Target: antibiotic biosynthesis monooxygenase from Planctomycetales.

Target sequence: MSAPTCAVHVVFVVKPESVGPFHEAVVLQAKNSLEKEPWCVQFDVCTSPDDPTRFMLYETYDDRAAFDKHRETQHLADFNATITDWVVSRDVTIWDIAPAS

Starting minibinder: QPPRYYSYAAIRPDMTGEEILEEVLAPALDDFEAGRLSDSYLYLLEMAIQGKLVKDGETEALEEFRRRLAESRERRRRRQ

A model of the two together, with the target as the first chain:
């Protein structure tokens, strides 16, 4: 089992009326990644207790090349199309995971 | 300088796939290959462009989008 070396942190803010459908879509995207991408190790969908319009995704991949494969999947493209009109803002950062000591 | 969230606004609803490729993607890839744009920010733009192209049924533009991204990332990787 490979330990992941790439992490991706995403924050979405969505329109208030889109919270329900966005939640359903992003959970499906998480499931698709975990089931269809052997190189996707973790995909957490997090909600904010303080603001229901905010979602955080924490994703880990075997390495940067694995994340590049994720970027090319059709299910990600479909997710991005589905959510296009629901999103107010998104922020994305890509990280290296420090080895466990 | 804050990330230009208006980059999403730069993708206007009436833009064709070809306009998106030339007016949004191409300059972003130039900046990315020059080291002026982070891969995190490029991915942010990818998600927005991809969503628009798929939603609009711009199949040819989506194929070209994927090709240009793959080539640009490969060129950047080779120069490390």
């Amino acid at each position: 089992m490979s330990a992941p070396t790439c992490a991706v942190h995403v924050v979405f803010v969505v329109k208030p009326e889109s919270v329900g459908p966005f939640h359903e879509a992003v959970v499906l995207q998480a499931k698709n990644s975990l089931e269809k991408e052997p190189w996707c190790v973790q995909f957490d969908v997090c909600t904010s207790p303080d603001d229901p319009t905010r979602f955080m995704l924490y994703e880990t991949y075997d390495d940067r090349a694995a994340f590049d494969k994720h970027r090319e999947t059709q299910h990600l493209a479909d997710f991005n199309a589905t959510i296009t009109d629901w999103v107010v803002s998104r922020d994305v950062t890509i990280w290296d995971i420090a080895p466990a000591s | 300088q804050p990330p230009r969230y208006y980059s999403y606004a730069a993708i206007r609803p009436d833009m064709t796939g070809e306009e998106i490729l030339e007016e949004v993607l191409a300059p972003a890839l130039d900046d990315f290959e020059a080291g002026r744009l982070s891969d995190s920010y490029l991915y942010l733009l990818e998600m927005a462009i991809q969503g628009k192209l798929v939603k609009d049924g711009e199949t040819e533009a989506l194929e070209e989008f994927r090709r240009r991204l793959a080539e640009s990332r490969e060129r950047r990787r080779r120069r490390q």

All structures and outcomes here came from computational predictions, and no affinity was measured.

The p.Gly51His mutant was predicted to lose much of the affinity of the starting design, which stayed the reference. Gly51, in the binder's second helix, had only grazed target Asn80, Ala81 and Thr84. With histidine there, no reliable complex emerged, probably because the helix lay too close to the target to admit a ring.

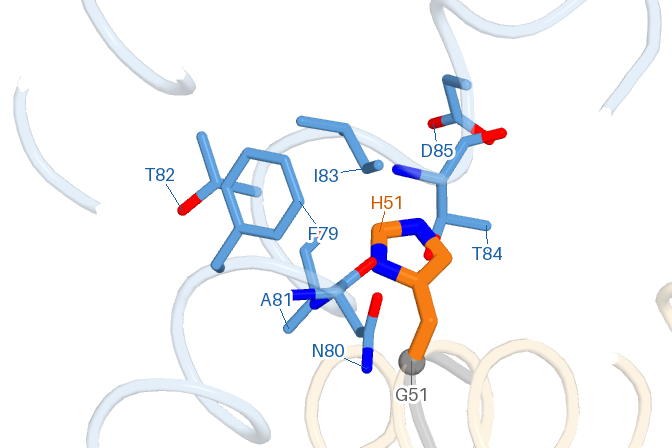
The p.Gly51His swap overlaid on the earlier pose near target Asn80, Ala81 and Thr84, with the old side chain gray, the new orange and target residues blue. Dashes in these pictures mark polar contacts in a single prediction; the text follows the consensus of the predictions, so the two can differ.

For p.Ser40Glu, predicted affinity improved, and this mutant became the reference. Like serine, the second-helix glutamate rested against target Thr93 and Ile94 and hydrogen-bonded to the Ile94 backbone, so its own contacts did not explain the gain. Elsewhere, binder Lys55 picked up packing against target Ala81, and binder Arg66 a hydrogen bond to the backbone of target Glu72.

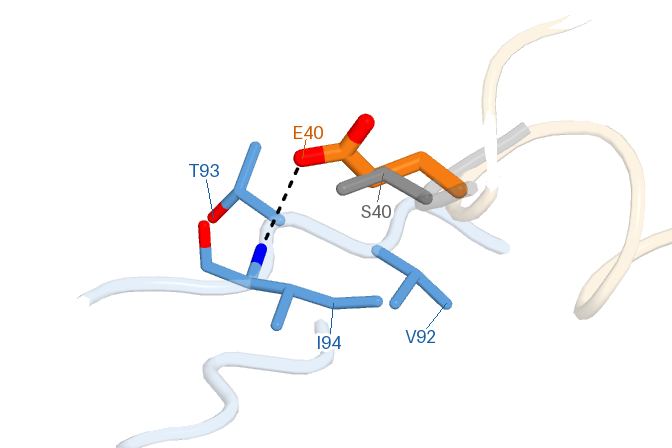
The p.Ser40Glu swap beside target Val92, Thr93 and Ile94.

Computationally, the binder carrying p.Glu40Asn, p.Met47Arg, p.Val54Glu and p.Lys55Glu bound far less favorably than the reference and was dropped. It could not be placed with confidence. Along the second helix, Met47 had touched target Asn80 and Arg90, Val54 had covered target Ala77 and Ala81, and Lys55 had formed a salt bridge with target Asp85. Charge repulsion and lost nonpolar packing were plausible causes, but no swap was isolated.

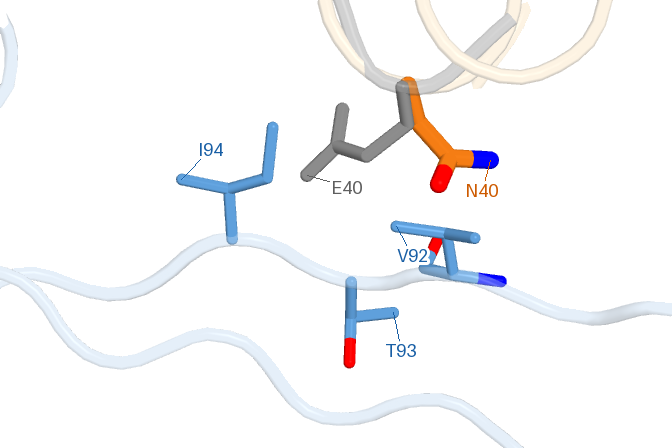
The p.Glu40Asn swap overlaid on the earlier pose near target Val92, Thr93 and Ile94.

Scoring of p.Arg73Tyr placed it below the reference in predicted affinity, so arginine stayed. In the binder's third helix, Arg73 had formed salt bridges with target Asp68 and Glu72, while lying near the like charge of target Arg71. Tyrosine kept the packing against Asp68 and Arg71 and hydrogen-bonded to the latter. The lost bridges or the ring's bulk may have outweighed that bond.

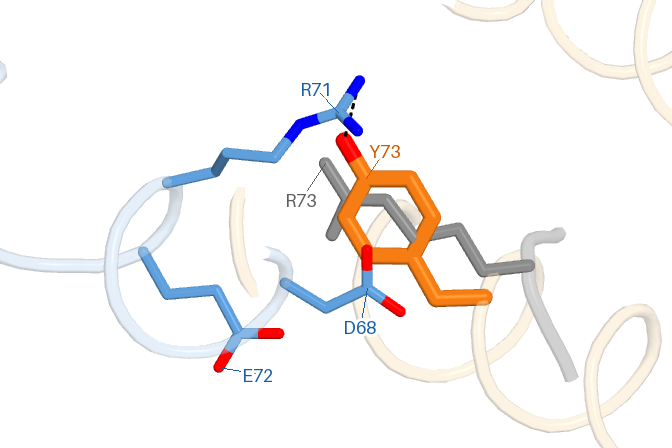
The p.Arg73Tyr swap beside target Asp68, Arg71 and Glu72.

The p.Arg66Phe mutant was predicted to gain affinity and became the reference. This third-helix arginine had hydrogen-bonded to target Gln74 and the Glu72 backbone. Phenylalanine instead lay against Glu72, and binder Leu62 reached target Ala77. Nonpolar packing apparently repaid the loss of both hydrogen bonds and of a salt bridge between binder Arg77 and target Asp68.

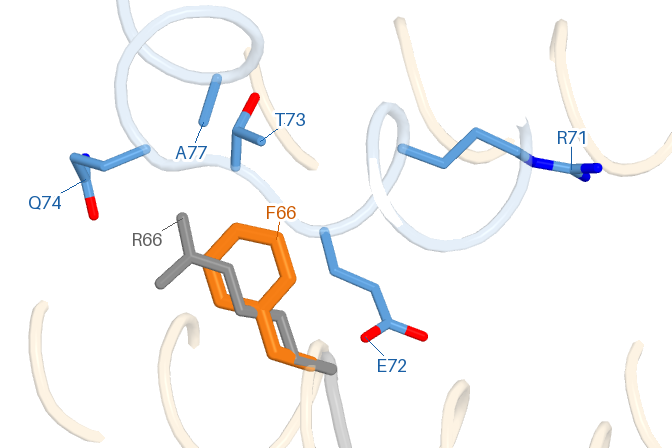
The p.Arg66Phe swap beside target Glu72, Thr73, Gln74 and Ala77.

For p.Glu40Gly with p.Phe66Arg, expected affinity weakened sharply, and neither swap was kept. No dependable binding mode was found. The pair removed the packing of binder Glu40 against target Val92, Thr93 and Ile94, and that of binder Phe66 against target Glu72. Glycine may also have loosened the helix, though the two swaps' effects were not separated.

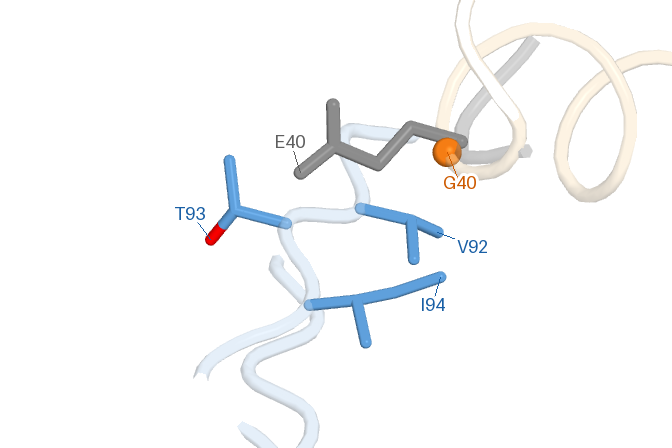
The p.Glu40Gly swap beside target Val92, Thr93 and Ile94.

In the model, the binder carrying p.Asp39Tyr, p.Glu40Leu, p.Met47Asn and p.Arg73Asp bound much more weakly than the reference, which stood. In the second helix, Tyr39 traded aspartate's salt bridges to target Arg64 and Arg71 for broader packing and a hydrogen bond to Arg71. Binder Leu40 touched only target Val92, losing the backbone bond to target Ile94, while binder Asn47 added a hydrogen bond to target Asn80. Binder Asp73 paired with target Arg71 but faced the acidic Asp68 and Glu72. Poorer charge matching overall may have contributed.

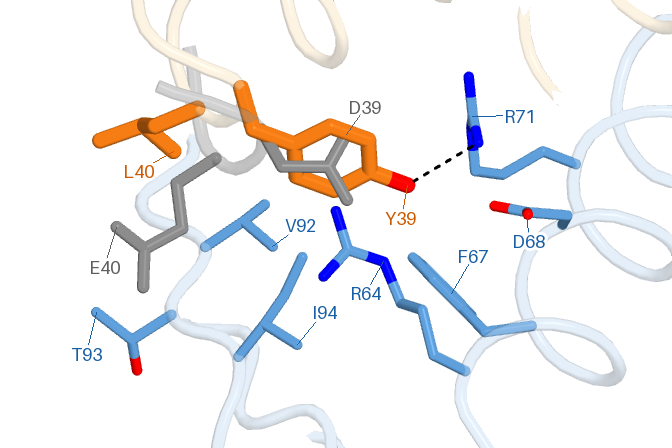
The p.Asp39Tyr and p.Glu40Leu swaps beside target Arg64, Phe67, Arg71, Val92 and Ile94.

Scoring of p.Glu63Asp with p.Arg73Ala put predicted affinity above the reference, and both third-helix swaps were carried forward. Position 63 had no lasting target contact before or after. Ala73 gave up arginine's salt bridges and touched only target Asp68, but also removed a positive charge near target Arg71. Binder Arg76 now bridged to Asp68, binder Tyr43 hydrogen-bonded to target His70, and binder Phe66 reached target Thr73. A small residue may have allowed a fit that tyrosine had not, although alanine was never tested alone.

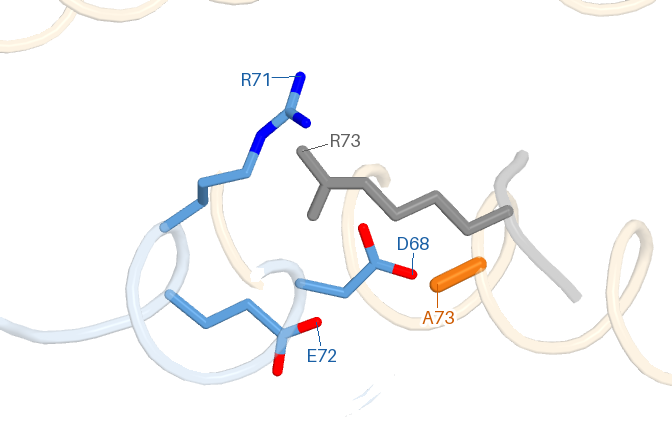
The p.Arg73Ala swap beside target Asp68, Arg71 and Glu72.

The p.Tyr8Phe mutant was predicted to keep about the affinity of the reference and was not adopted. This binder loop tyrosine had hydrogen-bonded to target Arg90 in the starting design, but by now made no persistent contact. Neither did phenylalanine, which suggested that the hydroxyl was dispensable.

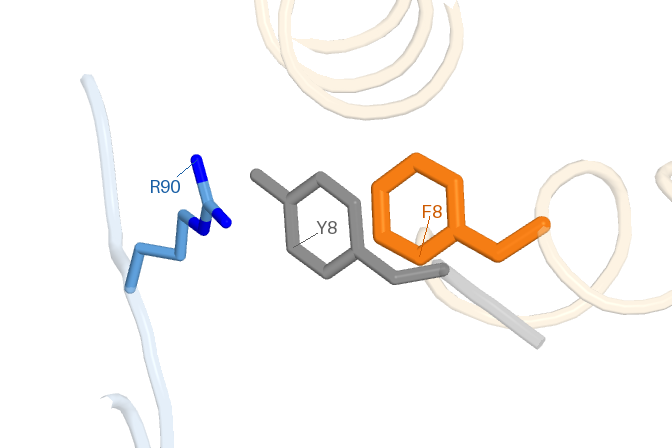
The p.Tyr8Phe swap with target Arg90.

For p.Val54His, computed affinity fell steeply, so valine was retained. Binder Val54 had sat against target Ala77 and Ala81, and the mutant gave no trustworthy pose. That small nonpolar patch probably suited a compact aliphatic side chain better than a larger, polar ring.

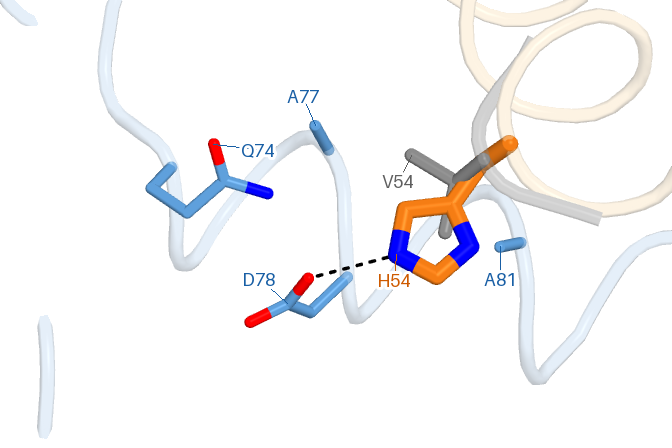
The p.Val54His swap beside target Gln74, Ala77, Asp78 and Ala81.

Computationally, the binder carrying p.Tyr8Asp, p.Tyr41Asp, p.Met47Thr and p.Thr59Asp bound more favorably than the reference and replaced it. Binder Thr47 met target Asn80 and Arg90 as methionine had. Positions 8, 41 and 59, in the loop, second helix and third helix respectively, had no stable target contact before or after. Binder Tyr43 even lost touch with target His70 and Leu76, so the contacts left the gain unexplained, and no single swap could be credited.

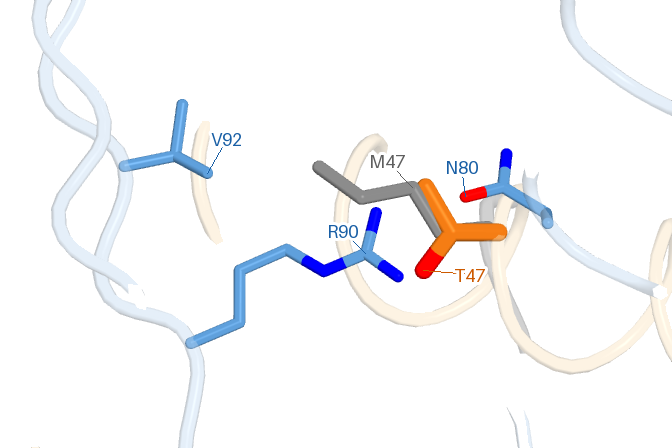
The p.Met47Thr swap beside target Asn80, Arg90 and Val92.

Scoring of p.Gln50Met left predicted affinity roughly level with the reference, which kept glutamine. From the second helix, Gln50 had touched target Ala77 and hydrogen-bonded to target Asn80 and the Arg71 backbone. Methionine instead packed against target Leu76, Ala77 and Asn80, apparently an even trade.

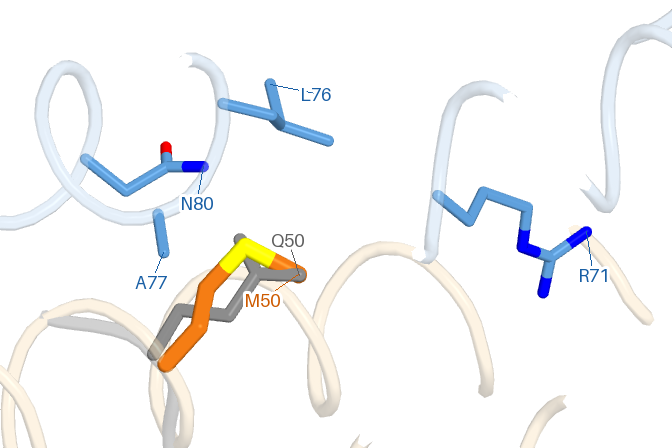
The p.Gln50Met swap beside target Arg71, Leu76, Ala77 and Asn80.

The p.Gln50Tyr mutant was predicted to lose a great deal of affinity and was discarded. Its placement on the target was uncertain. Since methionine had managed without glutamine's hydrogen bonds, the likelier problem was a rigid ring in a space suited to a slender, flexible chain.

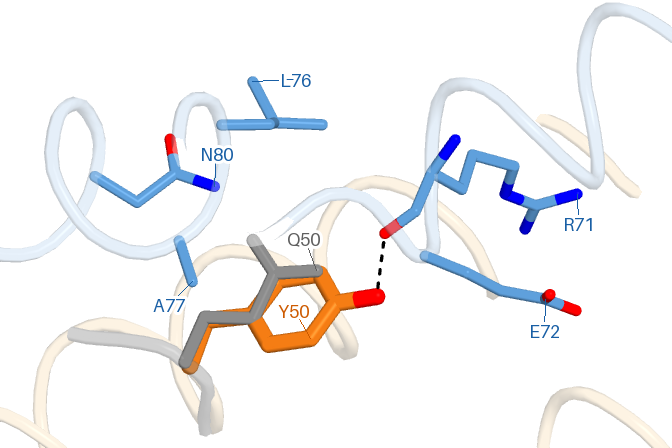
The p.Gln50Tyr swap beside target Arg71, Leu76, Ala77 and Asn80.

For p.Arg4Gln, expected affinity stayed about the same, and the reference was unchanged. Neither side chain at this binder loop position engaged the target consistently, so its charge seemed to matter little.

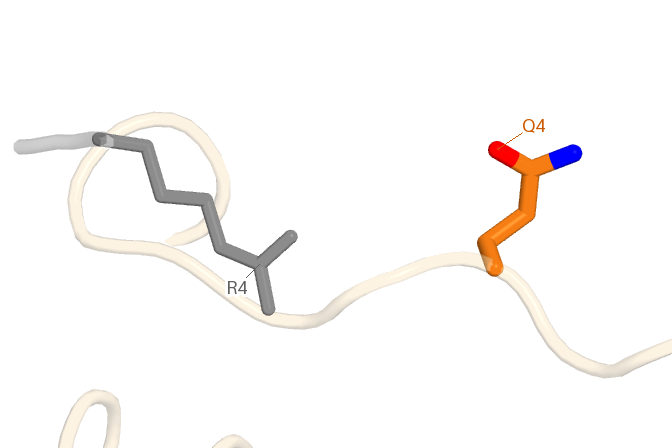
The p.Arg4Gln swap, with the old binder overlaid on the new pose and no target residue near enough to draw.

As modelled, the binder carrying p.Arg4His and p.Glu46Lys bound far worse than the reference and was set aside. No convincing complex was obtained. Second-helix Glu46 had formed a salt bridge with target Arg71, which lysine would be expected to repel. That seemed the likelier cause, as position 4 had made no regular contact, but the swaps were only tested together.

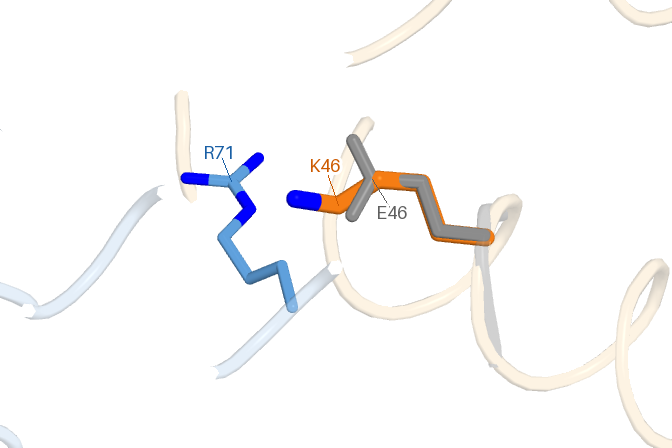
The p.Glu46Lys swap overlaid on the earlier pose near target Arg71.

Scoring of p.Tyr43Val put predicted affinity far below the reference, so tyrosine stayed. Its ring, on the second helix, had spanned target Phe67, Arg71 and Val92. Valine no longer reached Val92, and binder Asp39 lost its salt bridge to target Arg71 and its packing against target Ile94, while settling against target Arg64. The ring probably both filled this site and helped position its neighbors.

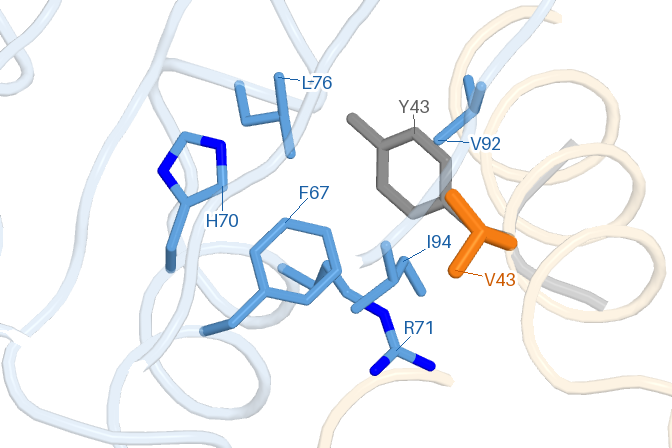
The p.Tyr43Val swap beside target Phe67, Arg71, Val92 and Ile94.

The best design overall carried p.Tyr8Asp, p.Ser40Glu, p.Tyr41Asp, p.Met47Thr, p.Thr59Asp, p.Glu63Asp, p.Arg66Phe and p.Arg73Ala. It was predicted to bind far better than the start, with a confidently modelled interface.

Final sequence: QPPRYYSDAAIRPDMTGEEILEEVLAPALDDFEAGRLSDEDLYLLETAIQGKLVKDGEDEALDEFFRRLAESAERRRRRQ

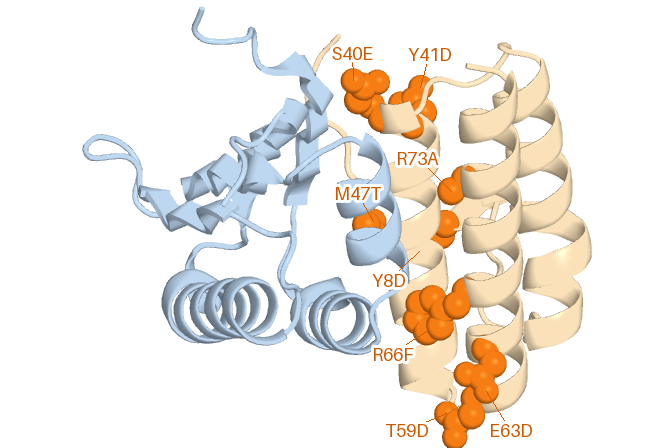
The final complex, with the target pale blue, the binder pale orange and side chains that differ from the start as orange spheres.

The predictions favored a binder whose second helix carried most of the interface and complemented the target's charges, with acids at 39 and 46 facing target Arg71, the former also reaching target Arg64, and lysine at 55 facing target Asp85. These pairings were probed only in combined swaps. Single swaps supported glutamate at 40 against the target strand, a large aromatic at 43, glycine at 51, a compact nonpolar residue at 54, and flexible glutamine or methionine at 50. Threonine was accommodated at 47. On the third helix, the predictions preferred phenylalanine at 66 and, as part of a double swap, alanine at 73, with binder Arg76 pairing with target Asp68. They argued against rings at binder positions 50, 51, 54 and 73, against shrinking 43 and, less directly, against like charges opposite target Arg71, Asp85 or Arg90.